The starting design is an antibody Fv directed at a DUF3052 domain-containing protein from the Terrabacteria group. Its VH loops lie across a target strand, a neighbouring loop and a helix, while VL meets mainly that helix.

Target sequence: MDASVIKKLQFKSGTKAAVLNAPPGYVDESIPVSESLTGAAGQSLDFVQVFVRNAGDLARVIPEVQKALKHDGLLWISYPKGSSKVKTDLNRDILWKEMEQYHLLGVSLVSIDETWSAMRFRPADKVGSSP

Starting design: VH: QVQLVQSGAEVKKPGASVKVSCKASGYNFGLFDINWVRQAPGQGLEWMGWIIPAIDDKDYAQKVQGRVTMTADTSTSTAYMDLRSLRSDDTAVYYCARPGSGRGAGAMDVWGQGTTVTVSS VL: DIVMTQTPLSLSVTPGQPASISCKSSQSIKLVLGITLLYWYLQKPGQPPQLLIYEASNRASGVPDRFSGSGSGTDFTLKISRVEAEDVGIYYCMQYYGNRRTFGQGTKVEIK

The two are predicted to dock like this:
Amino acid sequence: MDASVIKKLQFKSGTKAAVLNAPPGYVDESIPVSESLTGAAGQSLDFVQVFVRNAGDLARVIPEVQKALKHDGLLWISYPKGSSKVKTDLNRDILWKEMEQYHLLGVSLVSIDETWSAMRFRPADKVGSSP
Amino acid sequence: QVQLVQSGAEVKKPGASVKVSCKASGYNFGLFDINWVRQAPGQGLEWMGWIIPAIDDKDYAQKVQGRVTMTADTSTSTAYMDLRSLRSDDTAVYYCARPGSGRGAGAMDVWGQGTTVTVSS
Amino acid sequence: DIVMTQTPLSLSVTPGQPASISCKSSQSIKLVLGITLLYWYLQKPGQPPQLLIYEASNRASGVPDRFSGSGSGTDFTLKISRVEAEDVGIYYCMQYYGNRRTFGQGTKVEIK
Repeated sequence: MDASVIKKLQFKSGTKAAVLNAPPGYVDESIPVSESLTGAAGQSLDFVQVFVRNAGDLARVIPEVQKALKHDGLLWISYPKGSSKVKTDLNRDILWKEMEQYHLLGVSLVSIDETWSAMRFRPADKVGSSP
Repeated sequence: QVQLVQSGAEVKKPGASVKVSCKASGYNFGLFDINWVRQAPGQGLEWMGWIIPAIDDKDYAQKVQGRVTMTADTSTSTAYMDLRSLRSDDTAVYYCARPGSGRGAGAMDVWGQGTTVTVSS
Repeated sequence: DIVMTQTPLSLSVTPGQPASISCKSSQSIKLVLGITLLYWYLQKPGQPPQLLIYEASNRASGVPDRFSGSGSGTDFTLKISRVEAEDVGIYYCMQYYGNRRTFGQGTKVEIK
């Protein structure tokens, strides 16, 4: 995860963070993130990024992320771009629709690299009702 | 309300280029794909491609690959379709469309009014 | 690309009678969780297309219940239980598999 990506994802120093299922080289020893949710019970995390390659990955991981991430903490789901040639049943539309069952709505979309994009999700009660 | 408003009709010679605009309003422009669909007189609908403005991710139909460029300007919430090396069989109505919020994935339920492009000698 | 084949290409229907339109895909368009990305559109004369059916069988908002979609895998059907004058136009199926879209040729529905 390089400096431009850190800025796009709103990742801040001192953040309790996890990055799950990342491609090789995305997380290195200089980045203070966990690569698992172990020890994060009680919604203690400020930031979670999950790389998903198919819809099955969502079903396995999202319930566990919701137990670990603070309510309205930063949640980014990274999925392969449509142009990337990665074989997947996911795209922006499918991801957005599938996340609705968890009461999470897409609010931002950023490019990670030529292969991966990321969508930020928020709890439905935080979207459409501006403070 | 979500709206897509397209540029006006164009008359072109074979070999020229055309650039059709699609101005979006009423939603977060970068989050949704914009699809381009054309319809020749008396013919069916033909999908041309899509762009996701926020990530500049795009793909084109094989039939128009190499002659089409789809772009977007997020500062003006406007998508563009540029078709080059025009031929008479490019005469069509060109539509932009996007998926509706809260609808089934990939459904194009918000459509622009269409832009007529006529290519004649 | 997935080829979508509609039959018939034209229908002439007495008002109040049923109509049925077939759409066949060159390969399966079913996705994970059983969601089938198959859509039906109606294009009334002089208008852009409008969505009728999404995900093979779900009616879009405001679509009368005389319209129904069915099918899975490669074989899909749109039925109109009782055709009305306002149903005149060209019906298209569309697939959305692999981020690419393909329309059928269209079926023109007329009142006789």

All structures and binding outcomes here are computed predictions, not measurements. Numbering is sequential along each chain; binder residues are marked VH or VL, and unmarked residues belong to the target.

VH Leu31, Ala54 and Ile55 cover the strand from Val107 to Ser111, and VH Asp57 hydrogen-bonds to the loop at Gly82 and Ser83. On the helix, VH Asp33 forms a salt bridge with Arg92 but lies near the like-charged Asp93. VL Tyr96 hydrogen-bonds to Asn91 and Asp93, and VL Glu55 pairs with Lys97.

In round 1, with VH I52L/A54G/I55T installed, the Fv is predicted to be a superior binder. In CDR-H2, VH Leu52 keeps the contact with Arg92 and also reaches Leu109, which VH Gly54 now only grazes. VH Thr55 still covers the strand and trades packing against Lys81 for a backbone hydrogen bond. New hydrogen bonds from VH Asn28 to Val107 and VH Gly100 to Arg92 suggest closer seating, although no single swap can be credited. This variant becomes the current lead.

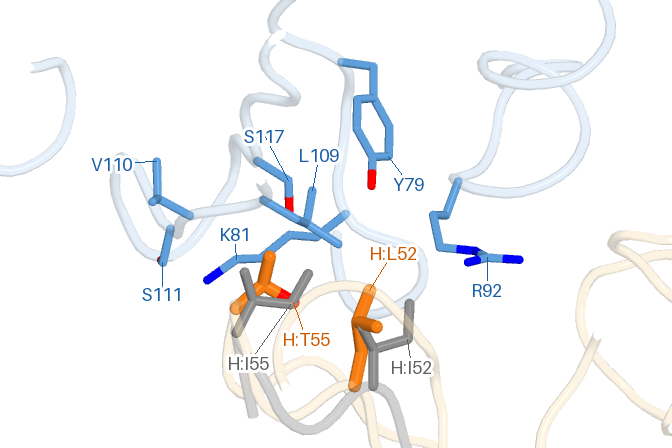
VH I55T and I52L near Lys81, Arg92 and Leu109, with old side chains gray, new ones orange and target residues blue. Only one of the repeated predictions is pictured each time, with dashes for its possible hydrogen bonds; the description keeps to bonds found in a majority of the models.

In round 2, provided VH N28Y/G30F/D33N is present, the modelled hold on the target loosens sharply. VH Tyr28 gives up the hydrogen bond to the Val107 backbone and rests on Pro131, while VH Phe30 adds bulk but little contact. VH Asn33 exchanges the Arg92 salt bridge for a hydrogen bond to Asp93. The new rings may not repay the lost polar contacts.

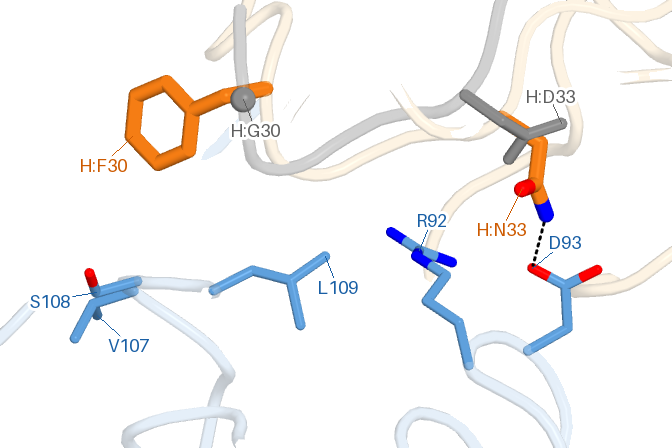
VH D33N and G30F beside Arg92, Asp93 and Val107 to Leu109.

Versus the current lead, VH A105D in round 3 is predicted to bind far worse. VH Ala105 in CDR-H3 sits against Asp93, so a carboxylate here would plausibly be repelled. The variant cannot be placed reliably, leaving its contacts unknown.

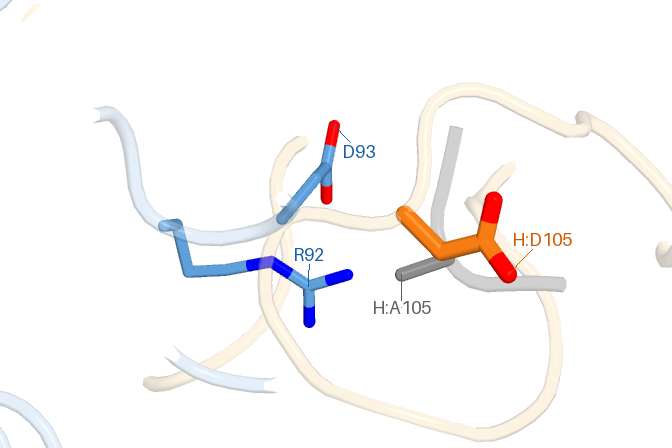
VH A105D, overlaid on the earlier design's pose, near Arg92 and Asp93.

With VH L31W/D33Y/G100H installed, round 4 is expected to yield an inferior binder. VH Trp31 spreads beyond the leucine's footprint to Gly106, Met119 and Pro131. VH Tyr33 replaces the Arg92 salt bridge with packing and a bond to that residue's backbone, and VH His100 loses the glycine's hydrogen bond. VH Asn28 and Phe32 also lose contacts, suggesting that the added bulk unsettles CDR-H1.

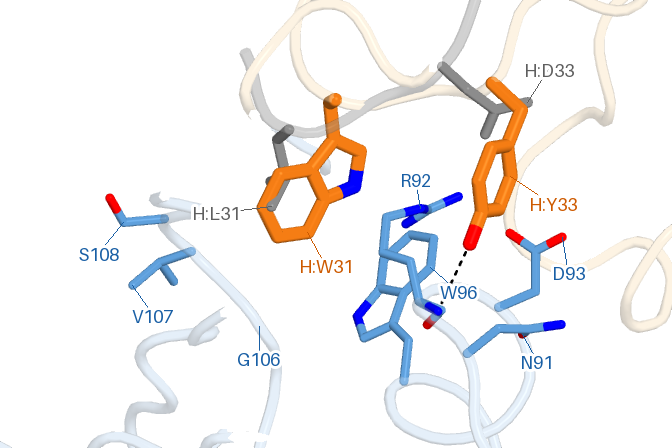
VH L31W and D33Y among Arg92, Asp93, Trp96 and Val107.

When VH L52W/G106N is present in round 5, the predicted grip weakens greatly. VH Leu52 had fitted against Arg92 and Leu109, and VH Gly106 had just brushed Asp93. Either site may lack room for a larger residue, but there is no dependable model of the complex to settle it.

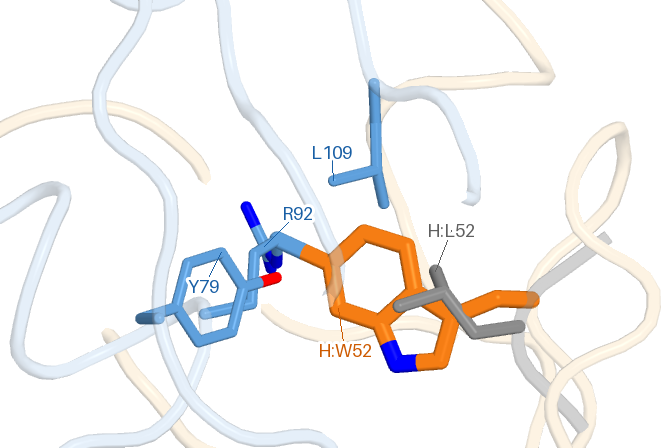
VH L52W with Tyr79, Arg92 and Leu109.

Against the current lead, VH L31W alone is computed to bind far worse in round 6. The indole keeps the backbone bond to Arg92 and touches more of the target than leucine does, yet the hydrogen bonds from VH Asn28 and Gly100 disappear. A wider footprint at one position apparently comes at the expense of the fit elsewhere.

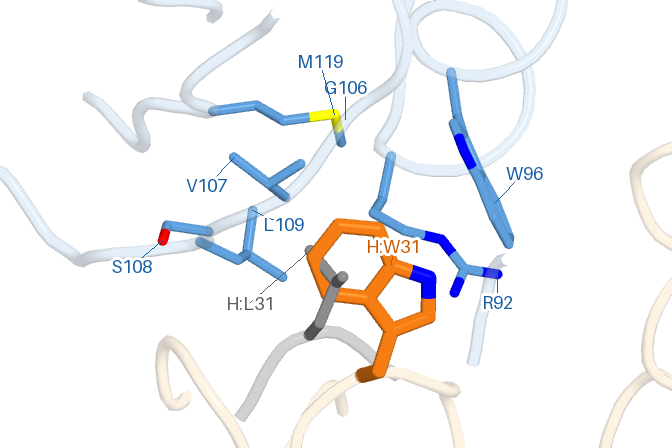
VH L31W beside Arg92, Trp96, Gly106 to Leu109 and Met119.

With VL E55F installed, round 7 gives a roughly equivalent binder in the prediction. The ring still lies against Lys97, but the salt bridge is gone. Packing along the lysine's hydrocarbon stem may therefore serve about as well as pairing with its charge. The current lead keeps VL Glu55.

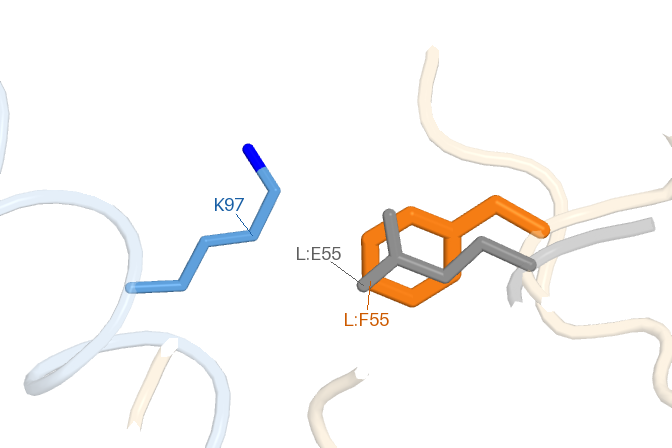
VL E55F next to Lys97.

In round 8, provided VL I35Q is present, the hold is expected to slacken considerably. VL Ile35 in CDR-L1 leans on Lys97, whereas the glutamine instead hydrogen-bonds to Glu98. That bond, which must compete with water, seems a poor exchange for nonpolar packing.

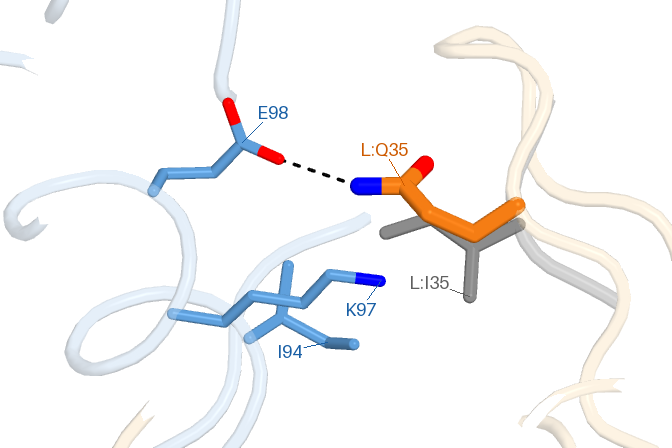
VL I35Q with Ile94, Lys97 and Glu98.

Compared with the current lead, VH S101W/VL Y96R in round 9 binds far worse in the model. VH Trp101 extends from Trp96 to Leu105, Ser130 and Pro131. VL Arg96 gains a salt bridge to Asp93 but forfeits the tyrosine's packing and its hydrogen bonds to Asn91 and Asp93. Losing that network may outweigh the gains, though the two swaps are not separated.

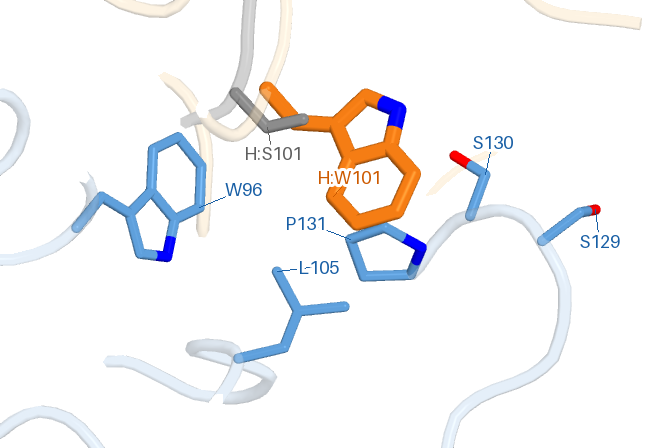
VH S101W near Trp96, Leu105, Ser130 and Pro131.

With VH D33Q/D57Y installed in round 10, the Fv is predicted to be a much inferior binder. The swaps remove the charge that pairs with Arg92 and the carboxylate that bonds to Gly82 and Ser83. No trustworthy arrangement emerges to show what replaces them.

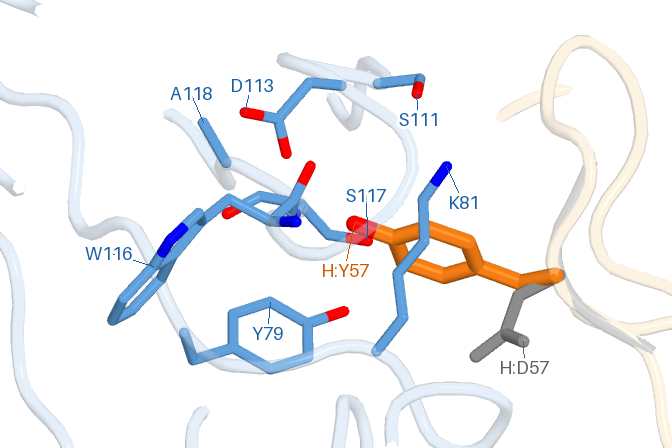
VH D57Y, superposed on the earlier design's pose, near Tyr79, Lys81, Ser111 and Trp116.

Once VH D57L/G102N is present in round 11, the computed hold loosens drastically. Leucine cannot reproduce the side-chain hydrogen bonds of VH Asp57, while VH Gly102 had only skimmed Trp96, Lys97 and Glu100. The lost loop anchor is the likelier cause, although the variant's placement is uncertain.

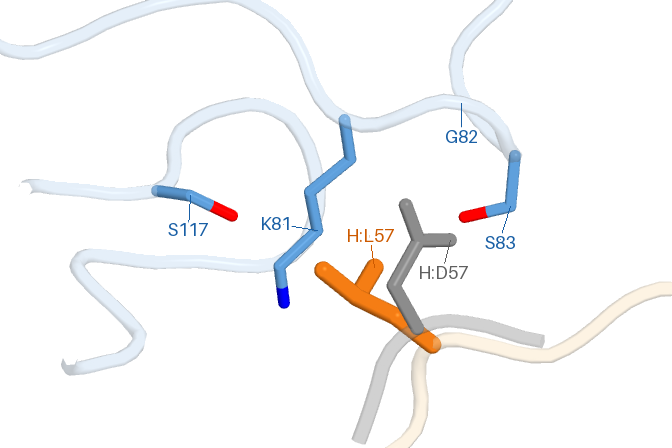
VH D57L, overlaid on the earlier design's pose, beside Lys81, Gly82 and Ser83.

Versus the current lead, VH D33S/M108L in round 12 is predicted to bind better. Neither new residue makes a lasting target contact, nor did VH Met108. The Arg92 salt bridge goes, but so does the negative charge beside Asp93, which now pairs with VL Arg101. Relief of repulsion is a reasonable inference, though VH Leu108 could contribute indirectly. Both swaps are carried forward.

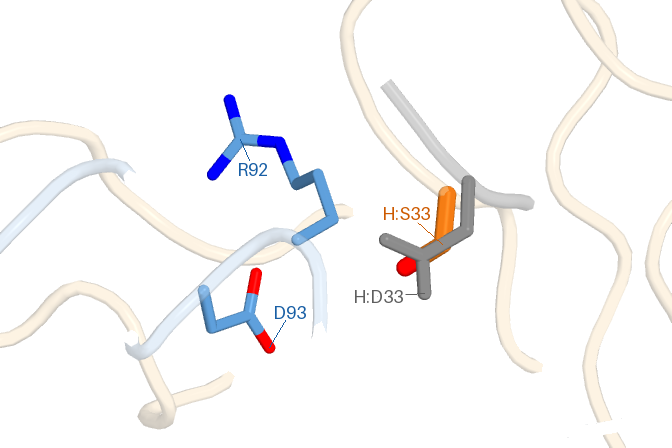
VH D33S with Arg92 and Asp93.

With VH G102N installed, round 13 is expected to give a superior binder. Like the glycine, the asparagine makes only glancing contact with Trp96 and Glu100. VH Trp50 picks up Gly82, while the VL Arg101 salt bridge and the packing of VH Ser101 on Trp96 lapse, so the contacts do not explain the gain. The swap joins the current lead and, albeit on a different background, points to VH D57L as the liability in round 11.

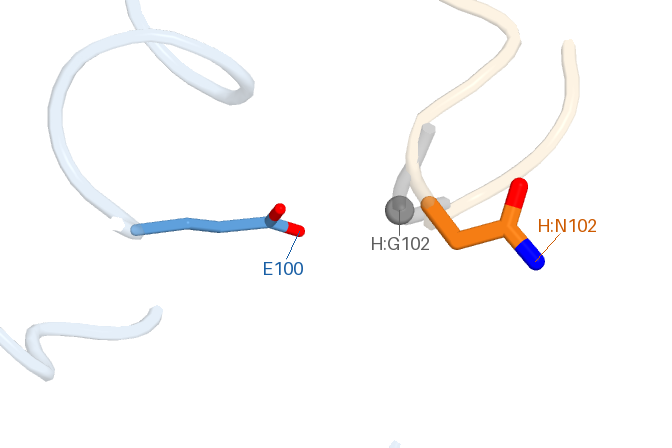
VH G102N near Glu100.

In round 14, provided VH G106L is present, the predicted hold loosens greatly. Leucine presses on Asp93, which the glycine scarcely reached, and VH Ala105 loses its own contact there. The VL Arg101 salt bridge returns, but VH Trp50 and VL Leu33 lose contacts too. Crowding beside the helix is a plausible reason.

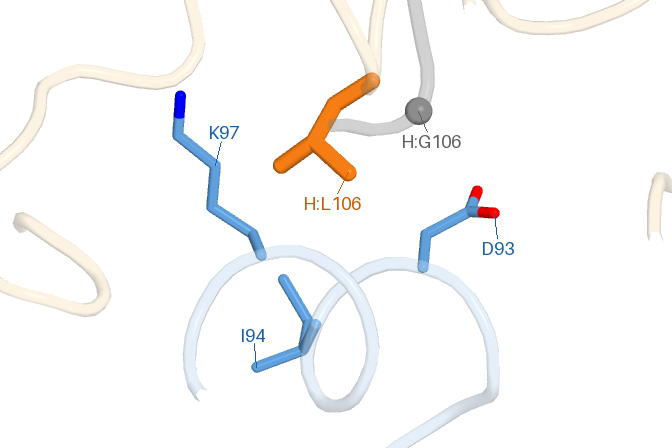
VH G106L beside Asp93, Ile94 and Lys97.

Relative to the current lead, VH L52A/T55I in round 15 is computed to bind far worse. VH Ala52 no longer reaches Arg92 or Leu109, whereas VH Ile55 retains the strand contacts and adds Ser117 and a backbone bond to Lys81. The gap left by the leucine is the likelier cost, but neither swap is tested alone.

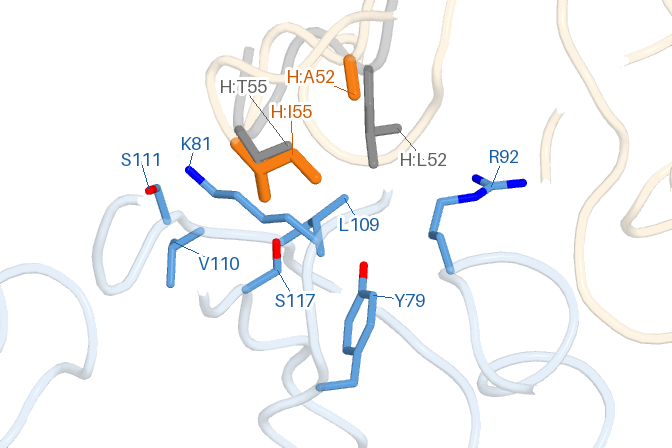
VH T55I and L52A with Lys81, Arg92, Leu109 and Ser117.

With VH L31K/S101F/A105Y installed in round 16, the Fv is predicted to be a far inferior binder. Lysine brings charge to where VH Leu31 covered Val107 to Leu109. Large rings replace VH Ser101, whose backbone bonded to Trp96, and VH Ala105, which rested on Asp93 and Lys97. Buried charge or crowding could be responsible, but the model is too uncertain to say.

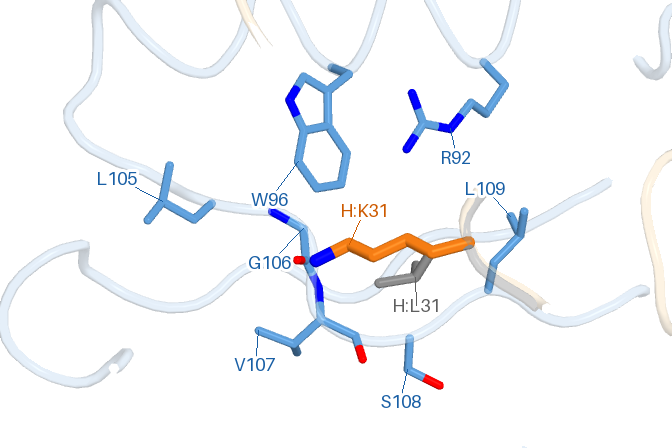
VH L31K, superposed on the earlier design's pose, near Arg92, Trp96 and Val107 to Leu109.

The best design of the series is that of round 13, carrying VH D33S/I52L/A54G/I55T/G102N/M108L with VL unchanged. Its interface is modelled with confidence, and it is predicted to bind far better than the starting design.

Final design: VH: QVQLVQSGAEVKKPGASVKVSCKASGYNFGLFSINWVRQAPGQGLEWMGWILPGTDDKDYAQKVQGRVTMTADTSTSTAYMDLRSLRSDDTAVYYCARPGSNRGAGALDVWGQGTTVTVSS VL: DIVMTQTPLSLSVTPGQPASISCKSSQSIKLVLGITLLYWYLQKPGQPPQLLIYEASNRASGVPDRFSGSGSGTDFTLKISRVEAEDVGIYYCMQYYGNRRTFGQGTKVEIK

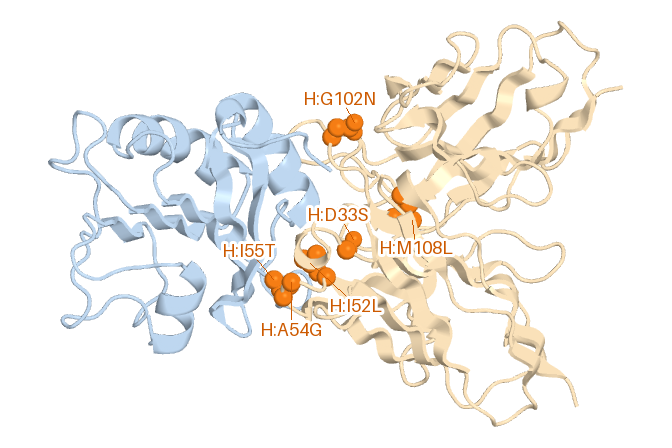
The final complex, with the target pale blue, the binder pale orange and side chains that differ from the start as orange spheres.

Against this target, the predictions favor medium-sized nonpolar side chains over Arg92 and the Val107 to Ser111 strand: leucine at VH 31 and 52, accompanied by VH Gly54 and Thr55. They favor a short hydrogen-bond acceptor, VH Asp57, at the Gly82 and Ser83 loop. Around Asp93 they prefer small, uncharged residues at VH 33, 105 and 106, with VL Tyr96 supplying hydrogen bonds. Near Lys97, nonpolar packing from VL Ile35 is preferred and VL 55 accepts glutamate or phenylalanine, while the peripheral VH 102 does better with asparagine than glycine. The predictions argue against tryptophan at VH 31, added acid or bulk in CDR-H3 beside Asp93, and trading the packing at VL 35 for a hydrogen bond.